# Nanobody mutants against an OB-fold nucleic acid binding protein

The target was a nucleic acid binding OB-fold protein (tRNA/helicase-type) from Desulfatibacillum, possibly one domain of it.

Target: MEPEVWEKGCMESDRIRWCEDGRYVKACGRVIIIHTPPTKSGKRVMFITLEDARGLFDVTVFENVSKRCAKIVLSQTVLVVEGVVNRFGLRGVSILARNIRASRRAND

Starting nanobody, numbered sequentially: EVQLVESGGGLVQAGGSLRLSCVASGIDIDDHFLAWYRQPPGNERDWVATIVEEVTNYADSVKGRFTVSRDNAKNTLYLQMNSLEPEDTATYYCWDYDEKIWGQGTLVTVSS

Co-folded model of the target and the binder:
């Protein structure tokens, strides 16, 4: 079974790139990069780049969500992310994550 | 158990301002993703603004005129609407992405 068959309702990365601000979406991808830069507030923010069959998409995880999901994000190969699309600058797009979980059946 | 109650709507002249409130009970709004939607008469609900932590996003039609904010101590979400146009006439709803509930709505009528 292909992972995308198991995770119905996922938006592909090439659609996320052009998705309107404020839309609630569900996406699935393989973890490529995790970055936790220092912030002015001192609050923990996690940035994740995920990959699906169509390319890359970015996820922003604020402290409340990262407290619940950091272990999953750091230990799992494929994630399912639900959240709100945020467009910034000229071409920046990120999903502001509300929920992150491991993708079932997609793990090696 | 969870309720969202909007208020602050009314009749206003074009170019005017209104501030809408959405008071939440049964949840802590600091922990939830929240949005404003609006439904013009005879039309579908349209997204207006979303607030996620410190990040706010707006529909193109309201950017620069509307501001979403919240007061966690009062458990209240706000929508400040300036430079109102007749096309802003609608029933305004707050929406909780986590609970998947709407408030009852508050009517805003903008006359020319």
């Amino acid at each position: 079974m292909e992972p995308e068959v198991w995770e119905k309702g996922c938006m592909e990365s090439d659609r996320i790139r052009w998705c309107e601000d404020g839309r609630y979406v569900k996406a699935c991808g393989r973890v490529i990069i995790i970055h936790t830069p220092p912030t002015k507030s001192g609050k923990r923010v996690m940035f994740i780049t995920l990959e699906d069959a169509r390319g890359l998409f970015d996820v922003t995880v604020f402290e409340n969500v990262s407290k619940r999901c950091a272990k999953i994000v750091l230990s799992q190969t494929v994630l399912v992310v639900e959240g709100v699309v945020n467009r910034f600058g000229l071409r920046g797009v990120s999903i502001l994550a509300r929920n992150i979980r491991a993708s079932r059946r997609a793990n090696d | 158990e969870v309720q969202l109650v909007e208020s602050g709507g009314g009749l206003v002249q074009a170019g005017g301002s209104l501030r809408l409130s959405c008071v939440a009970s049964g949840i802590d709004i600091d922990d939830h993703f929240l949005a404003w939607y609006r439904q013009p008469p005879g039309n579908e609900r349209d997204w207006v603004a979303t607030i996620v932590e410190e990040v706010t996003n707006y529909a193109d039609s309201v950017k620069g005129r509307f501001t979403v904010s919240r007061d966690n101590a009062k458990n209240t979400l706000y929508l400040q609407m300036n430079s109102l146009e007749p096309e802003d006439t609608a029933t305004y709803y707050c929406w909780d992405y986590d609970e998947k509930i709407w408030g009852q709505g508050t009517l805003v009528t903008v006359s020319s």

All structures and effects described here came from prediction, and no binding was measured.

## CDR3 and the target's strands

The first mutant combined Y to W at position 97 with D to N at position 98, and predicted binding was weaker. Originally, the binder's Y97 hydrogen-bonded to the backbone of target G22 and lay against target Y24 and V84, while its D98 formed a salt bridge with target R98. The mutant could not be placed reliably. Losing the charge pair may have mattered, but neither mutation was tested alone.

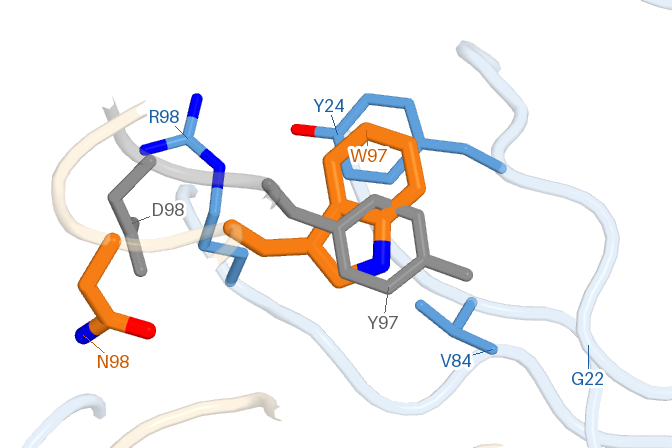
Y to W at position 97 and D to N at position 98, with old side chains gray, new ones orange and target G22, Y24, V84 and R98 blue. These views use one predicted model apiece and draw its polar contacts as dashes; some don't hold up in repeat predictions, and the text doesn't count them.

H to Y at position 32, paired with Y to F at position 97, was predicted to be deleterious. Binder H32 had only grazed target R98. Phenylalanine kept a ring at 97 but lacked the hydroxyl, a possible donor to target G22. With no dependable model of the complex, the cause remained open and the starting sequence was kept.

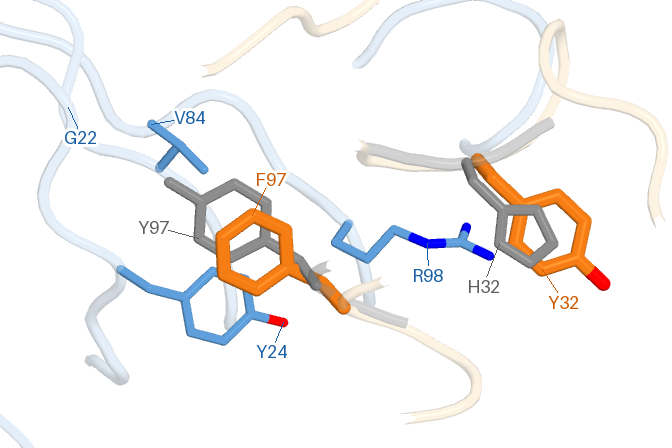
Y to F at position 97 and H to Y at position 32, with target G22, Y24, V84 and R98.

## CDR2 and the patch around target V84 and L96

With V to I at position 55 and N to F at position 57, both in CDR2, the modelled interaction got stronger. Binder N57 had touched target D21 and hydrogen-bonded to N86. F57 gave up that bond but spread across target D21, G22, V84, N86 and L96. I55 only brushed the surface, whereas V55 had rested on target F62 and L96.

Elsewhere, binder F33 gained contact with target L96, while binder W47 left target D21 and the hydrogen bonds from binder E53 and Y97 disappeared. Covering hydrophobic surface plausibly outweighed these losses, although the two mutations were not separated. This mutant became the parent sequence.

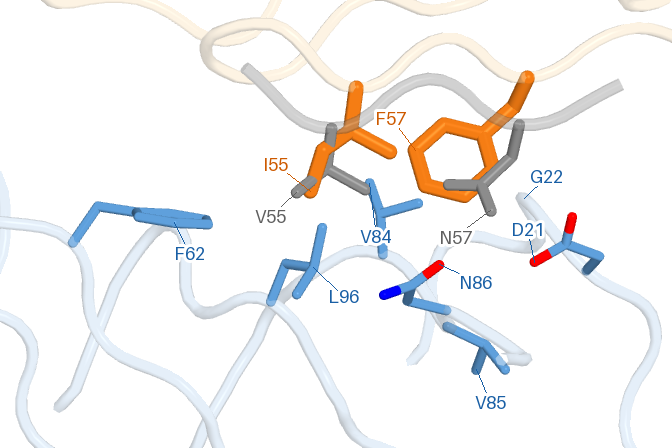
N to F at position 57 and V to I at position 55, with target D21, G22, F62, V84, N86 and L96.

## Around target R98 and N64

D to L at position 98 alone sent computed binding sharply down. The binder's aspartate had lain against target R98 in a salt bridge, and the leucine mutant had no reliable placement. A hydrocarbon side chain probably made a poor neighbour for the charged arginine.

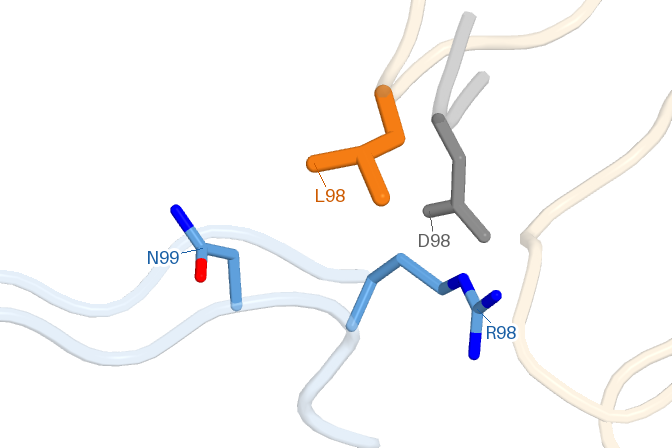
D to L at position 98, with target R98 and N99.

The mutant with D to R at position 31, in CDR1, was predicted to bind much better. In the parent sequence, D31 hydrogen-bonded to target N64. R31 rested against N64 instead and came near target K43, a like charge, while binder V52 lost contact with target F62. Arginine's long side chain may have suited this spot, but the contacts did not explain so large a gain. R31 was carried forward.

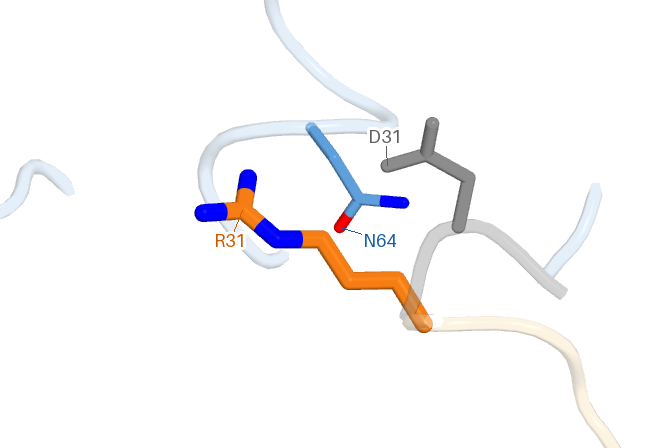
D to R at position 31, with target N64.

F to W at position 33 together with K to G at position 100 was predicted to be strongly deleterious. Binder F33 had sat on target V84, L96, A97 and R98, and W33 kept these and added G83. G100 removed a positive charge near target R98 and made no lasting contact.

Binder D60 gained a backbone hydrogen bond with target E20, and binder Y97 reached target R98. However, binder R31, V52 and E53 lost their packing on target N64, V84 and F62, respectively. The larger ring may have displaced its neighbours.

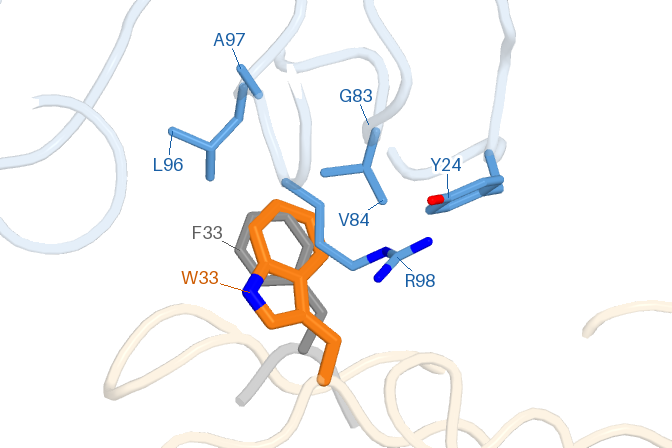
F to W at position 33, with target Y24, G83, V84, L96, A97 and R98.

After D to Q at position 98, predicted binding was far weaker, and the model found no convincing arrangement. By this stage binder D98 touched target R98 without a salt bridge. Since a polar replacement fared badly, as leucine had, the aspartate's charge or short length probably still mattered.

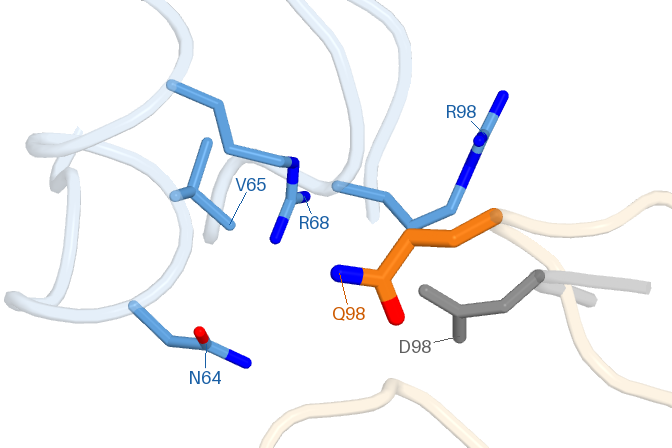
D to Q at position 98, with target N64, V65, R68 and R98.

## The aromatic residues and their neighbours

Computed binding went down with F to Y at position 57. The tyrosine kept contact with target D21, G22, V84 and N86 and added a hydrogen bond to N86, but no longer touched L96. Accommodating the hydroxyl may have drawn the ring away from the leucine, at a cost the new bond did not repay.

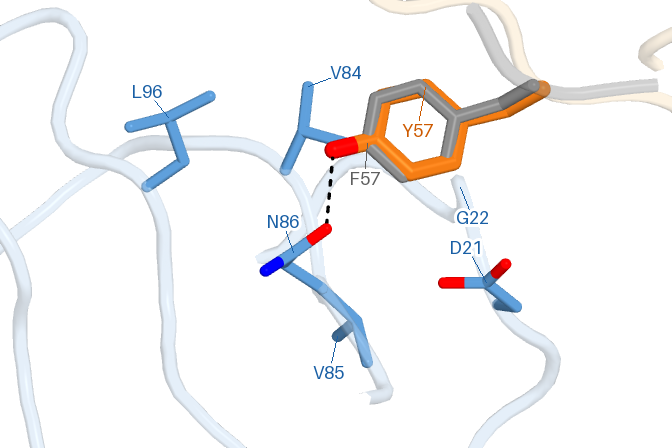
F to Y at position 57, with target D21, G22, V84, N86 and L96.

A mutant carrying F to S at position 33 and D to N at position 98 was predicted to bind much worse. It removed both the ring that covered target V84, L96, A97 and R98 and the negative charge beside R98. Its position on the target was uncertain, and either loss could have been responsible.

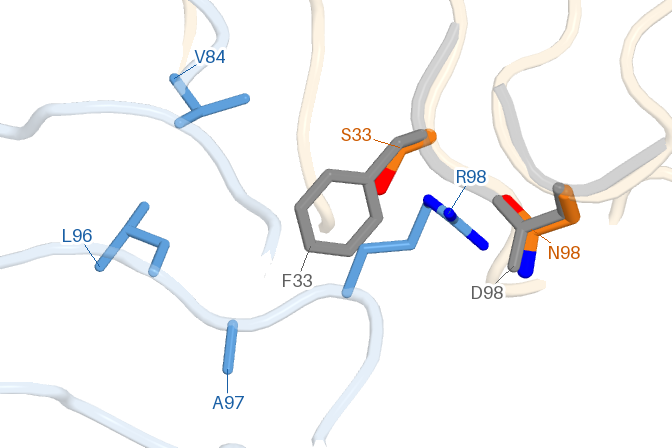
F to S at position 33 and D to N at position 98, laid onto the parent sequence's pose, with target V84, L96, A97 and R98.

The modelled interaction also got much weaker with F to G at position 33 plus Y to P at position 97. Glycine offered no side chain to the patch under binder F33. Proline replaced the ring lying on target Y24 and may also have distorted CDR3. No trustworthy complex emerged to distinguish these effects.

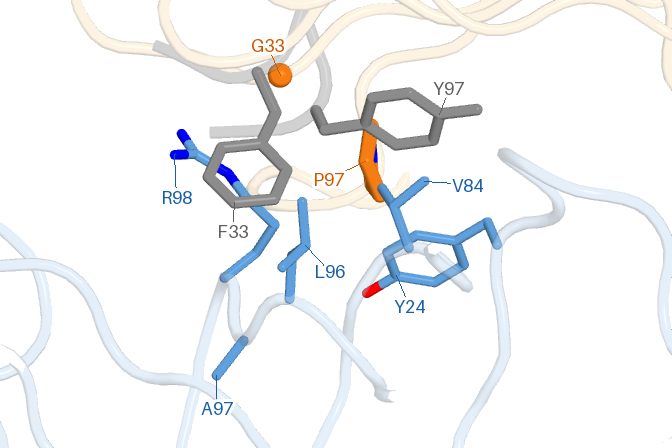
F to G at position 33 and Y to P at position 97, with target Y24, V84, L96, A97 and R98.

On its own, F to W at position 33 made predicted binding far weaker. The phenylalanine's seat on target V84, L96, A97 and R98 gave way to an uncertain placement. Tryptophan therefore did not need the accompanying mutation at position 100 to do harm, which suggested that the site had little room for a larger ring.

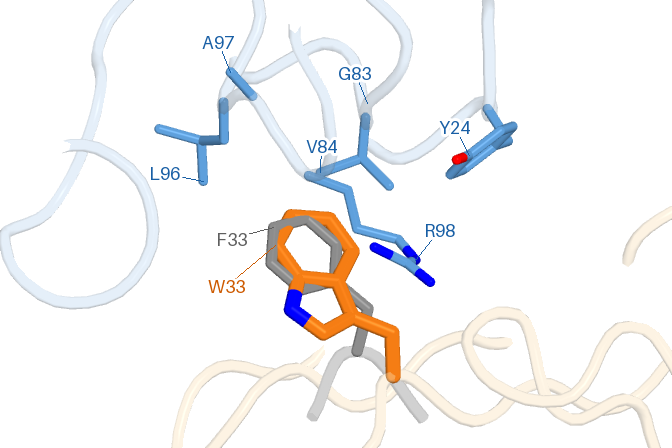
F to W at position 33, with target Y24, G83, V84, L96, A97 and R98.

## CDR2 and the contact with target Y24

E to D at position 54 combined with Y to W at position 97 was predicted to be beneficial. Neither acidic residue at 54 touched the target consistently, and W97 lay on target Y24 as Y97 had. The broader indole may have covered that tyrosine better, but the contact partners were unchanged and an indirect effect of D54 could not be excluded. Both mutations entered the parent sequence, so tryptophan at 97 was acceptable here, where binder D98 was intact.

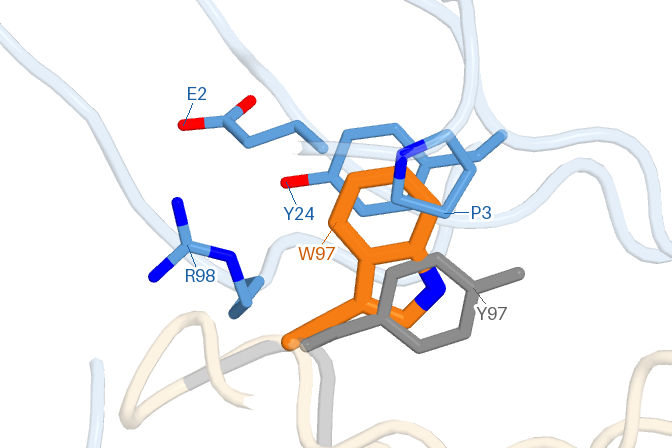
Y to W at position 97, with target E2, P3, Y24 and R98.

Computed binding fell steeply with V to A at position 52 and W to Y at position 97. Binder V52 had rested on target V84 and L96, whereas alanine scarcely reached V84. Y97 still met target Y24. Binder I55 gained contact with target F62, and binder D60 moved away from the like charge of target E20. A gap left by the missing methyl groups was a plausible cause, though the reversion at 97 may have contributed.

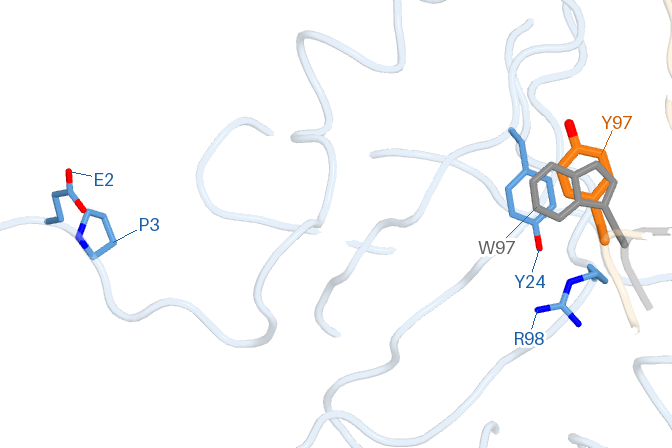
W to Y at position 97, with target E2, P3, Y24 and R98.

F to Y at position 33 with E to D at position 53 was predicted to be highly deleterious, and the complex could not be modelled with confidence. The first mutation added a hydroxyl to the ring on target V84, L96, A97 and R98. The second shortened the side chain that had leaned on target F62. Either could have spoiled a close fit.

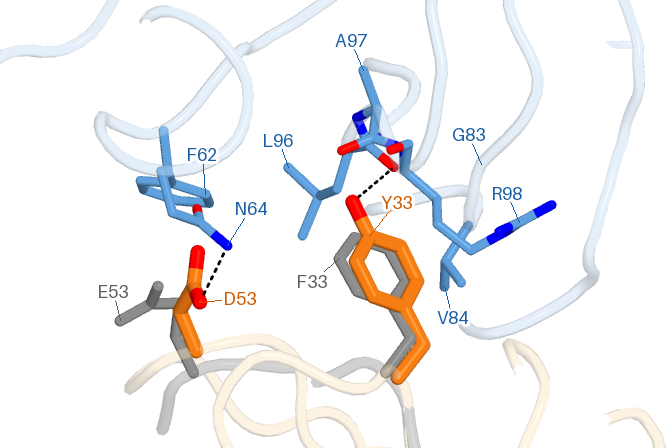
F to Y at position 33 and E to D at position 53, with target F62, N64, V84, L96, A97 and R98.

## The hydrophobic patch and its rim

F to W at position 33, now made in the parent sequence containing D54 and W97, was again predicted to bind much worse. W33 touched the same target residues as F33, and binder I55 gained target F62. Yet binder V52 lost target V84, and binder D98 lost target R98. This again suggested that the extra bulk was accommodated at the expense of neighbouring contacts.

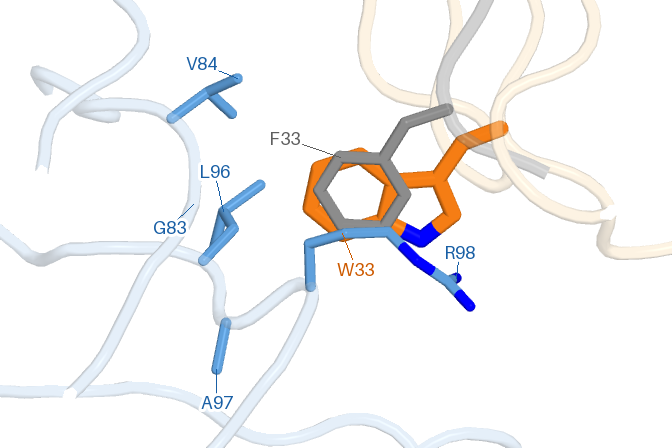
F to W at position 33, with target G83, V84, L96, A97 and R98.

For W to Y at position 97 with K to V at position 100, predicted binding was weaker. Y97 touched target R98 as well as Y24, and V100 removed the like charge near R98 without forming a stable contact. Both looked harmless, so the contacts did not explain the decline. It was consistent with a preference for tryptophan at 97, a role for binder K100, or both.

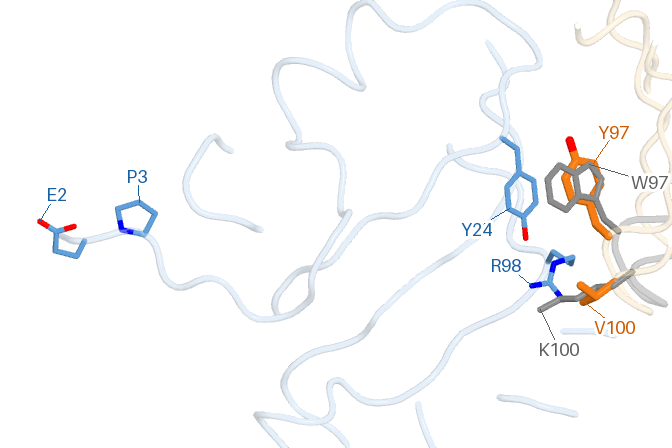
W to Y at position 97 and K to V at position 100, with target E2, P3, Y24 and R98.

The modelled interaction got far weaker with F to L at position 57 and W to Y at position 97. Leucine kept target G22 and N86 but lost D21, V84 and L96, while Y97 stayed on target Y24. Binder V52 also lost target V84.

Binder W47 gained target D21, binder I55 gained target F62 and L96, and the like charges near binder R31 and D60 receded, but these shifts did not compensate. Leucine probably covered too little of the patch, although its effect was not isolated.

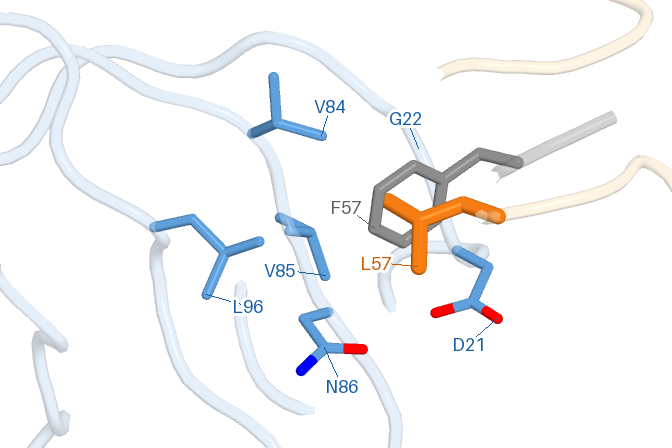
F to L at position 57, with target D21, G22, V84, N86 and L96.

E to Q at position 53 alongside F to T at position 57 drove computed binding far down, leaving no credible docked structure. Glutamine neutralized the binder residue that had rested on target F62. Threonine was probably too small to span the surface from target D21 to L96, but the two effects could not be separated.

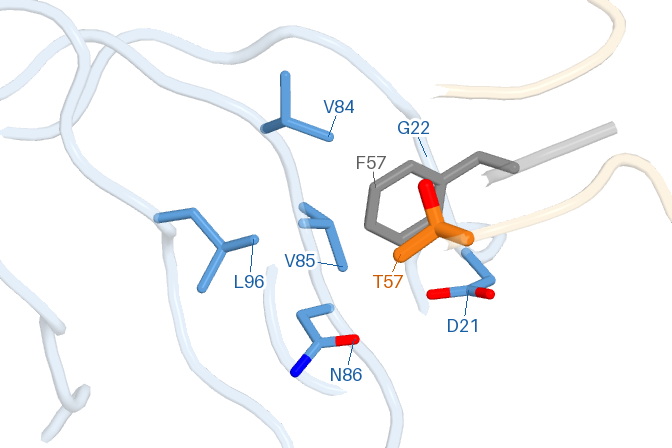
F to T at position 57, with target D21, G22, V84, N86 and L96.

## What the target favors

The best design overall carried R31, D54, I55, F57 and W97 in place of the starting residues. It was predicted to bind much better than the starting nanobody, with a confidently modelled interface.

Final sequence: EVQLVESGGGLVQAGGSLRLSCVASGIDIDRHFLAWYRQPPGNERDWVATIVEDITFYADSVKGRFTVSRDNAKNTLYLQMNSLEPEDTATYYCWDWDEKIWGQGTLVTVSS

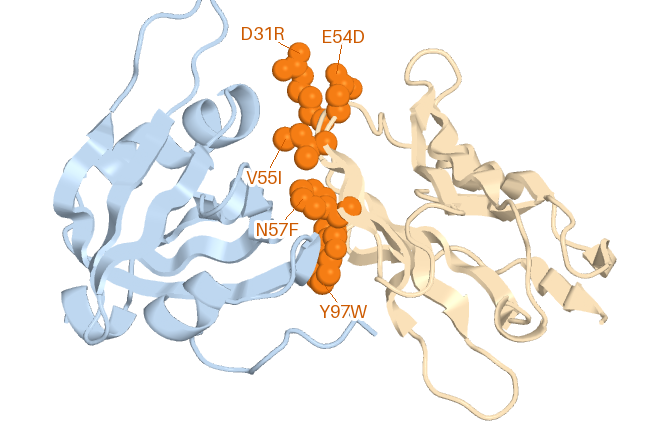
The whole final complex, with the target pale blue, the binder pale orange and side chains that differ from the start as orange spheres.

The predictions favored closely fitted hydrophobic side chains over target V84 and L96, supplied by binder F33, V52 and F57. Phenylalanine was the best residue tried at both 33 and 57. Tryptophan at 33 and tyrosine at 57 each weakened predicted binding on their own. Smaller residues at all three positions, and tyrosine at 33, also fared poorly, though only in paired mutations.

Around that patch, the predictions favored arginine at binder position 31 against target N64, and aspartate at binder position 98 against target R98, where leucine and glutamine were strongly disfavored. An aromatic residue at 97 covered target Y24, with a tentative preference for tryptophan. Binder E53 rested on target F62 and framework W47 on target G22, while the individual value of D54 and I55 remained unknown.

Like charges persisted between binder R31, D60 and K100 and target K43, E20 and R98, respectively, and no mutant that relieved them was predicted to bind better. Overall, the predictions favored keeping the hydrophobic fit and binder D98, and avoiding extra bulk or hydrogen bonds that came at the cost of that fit.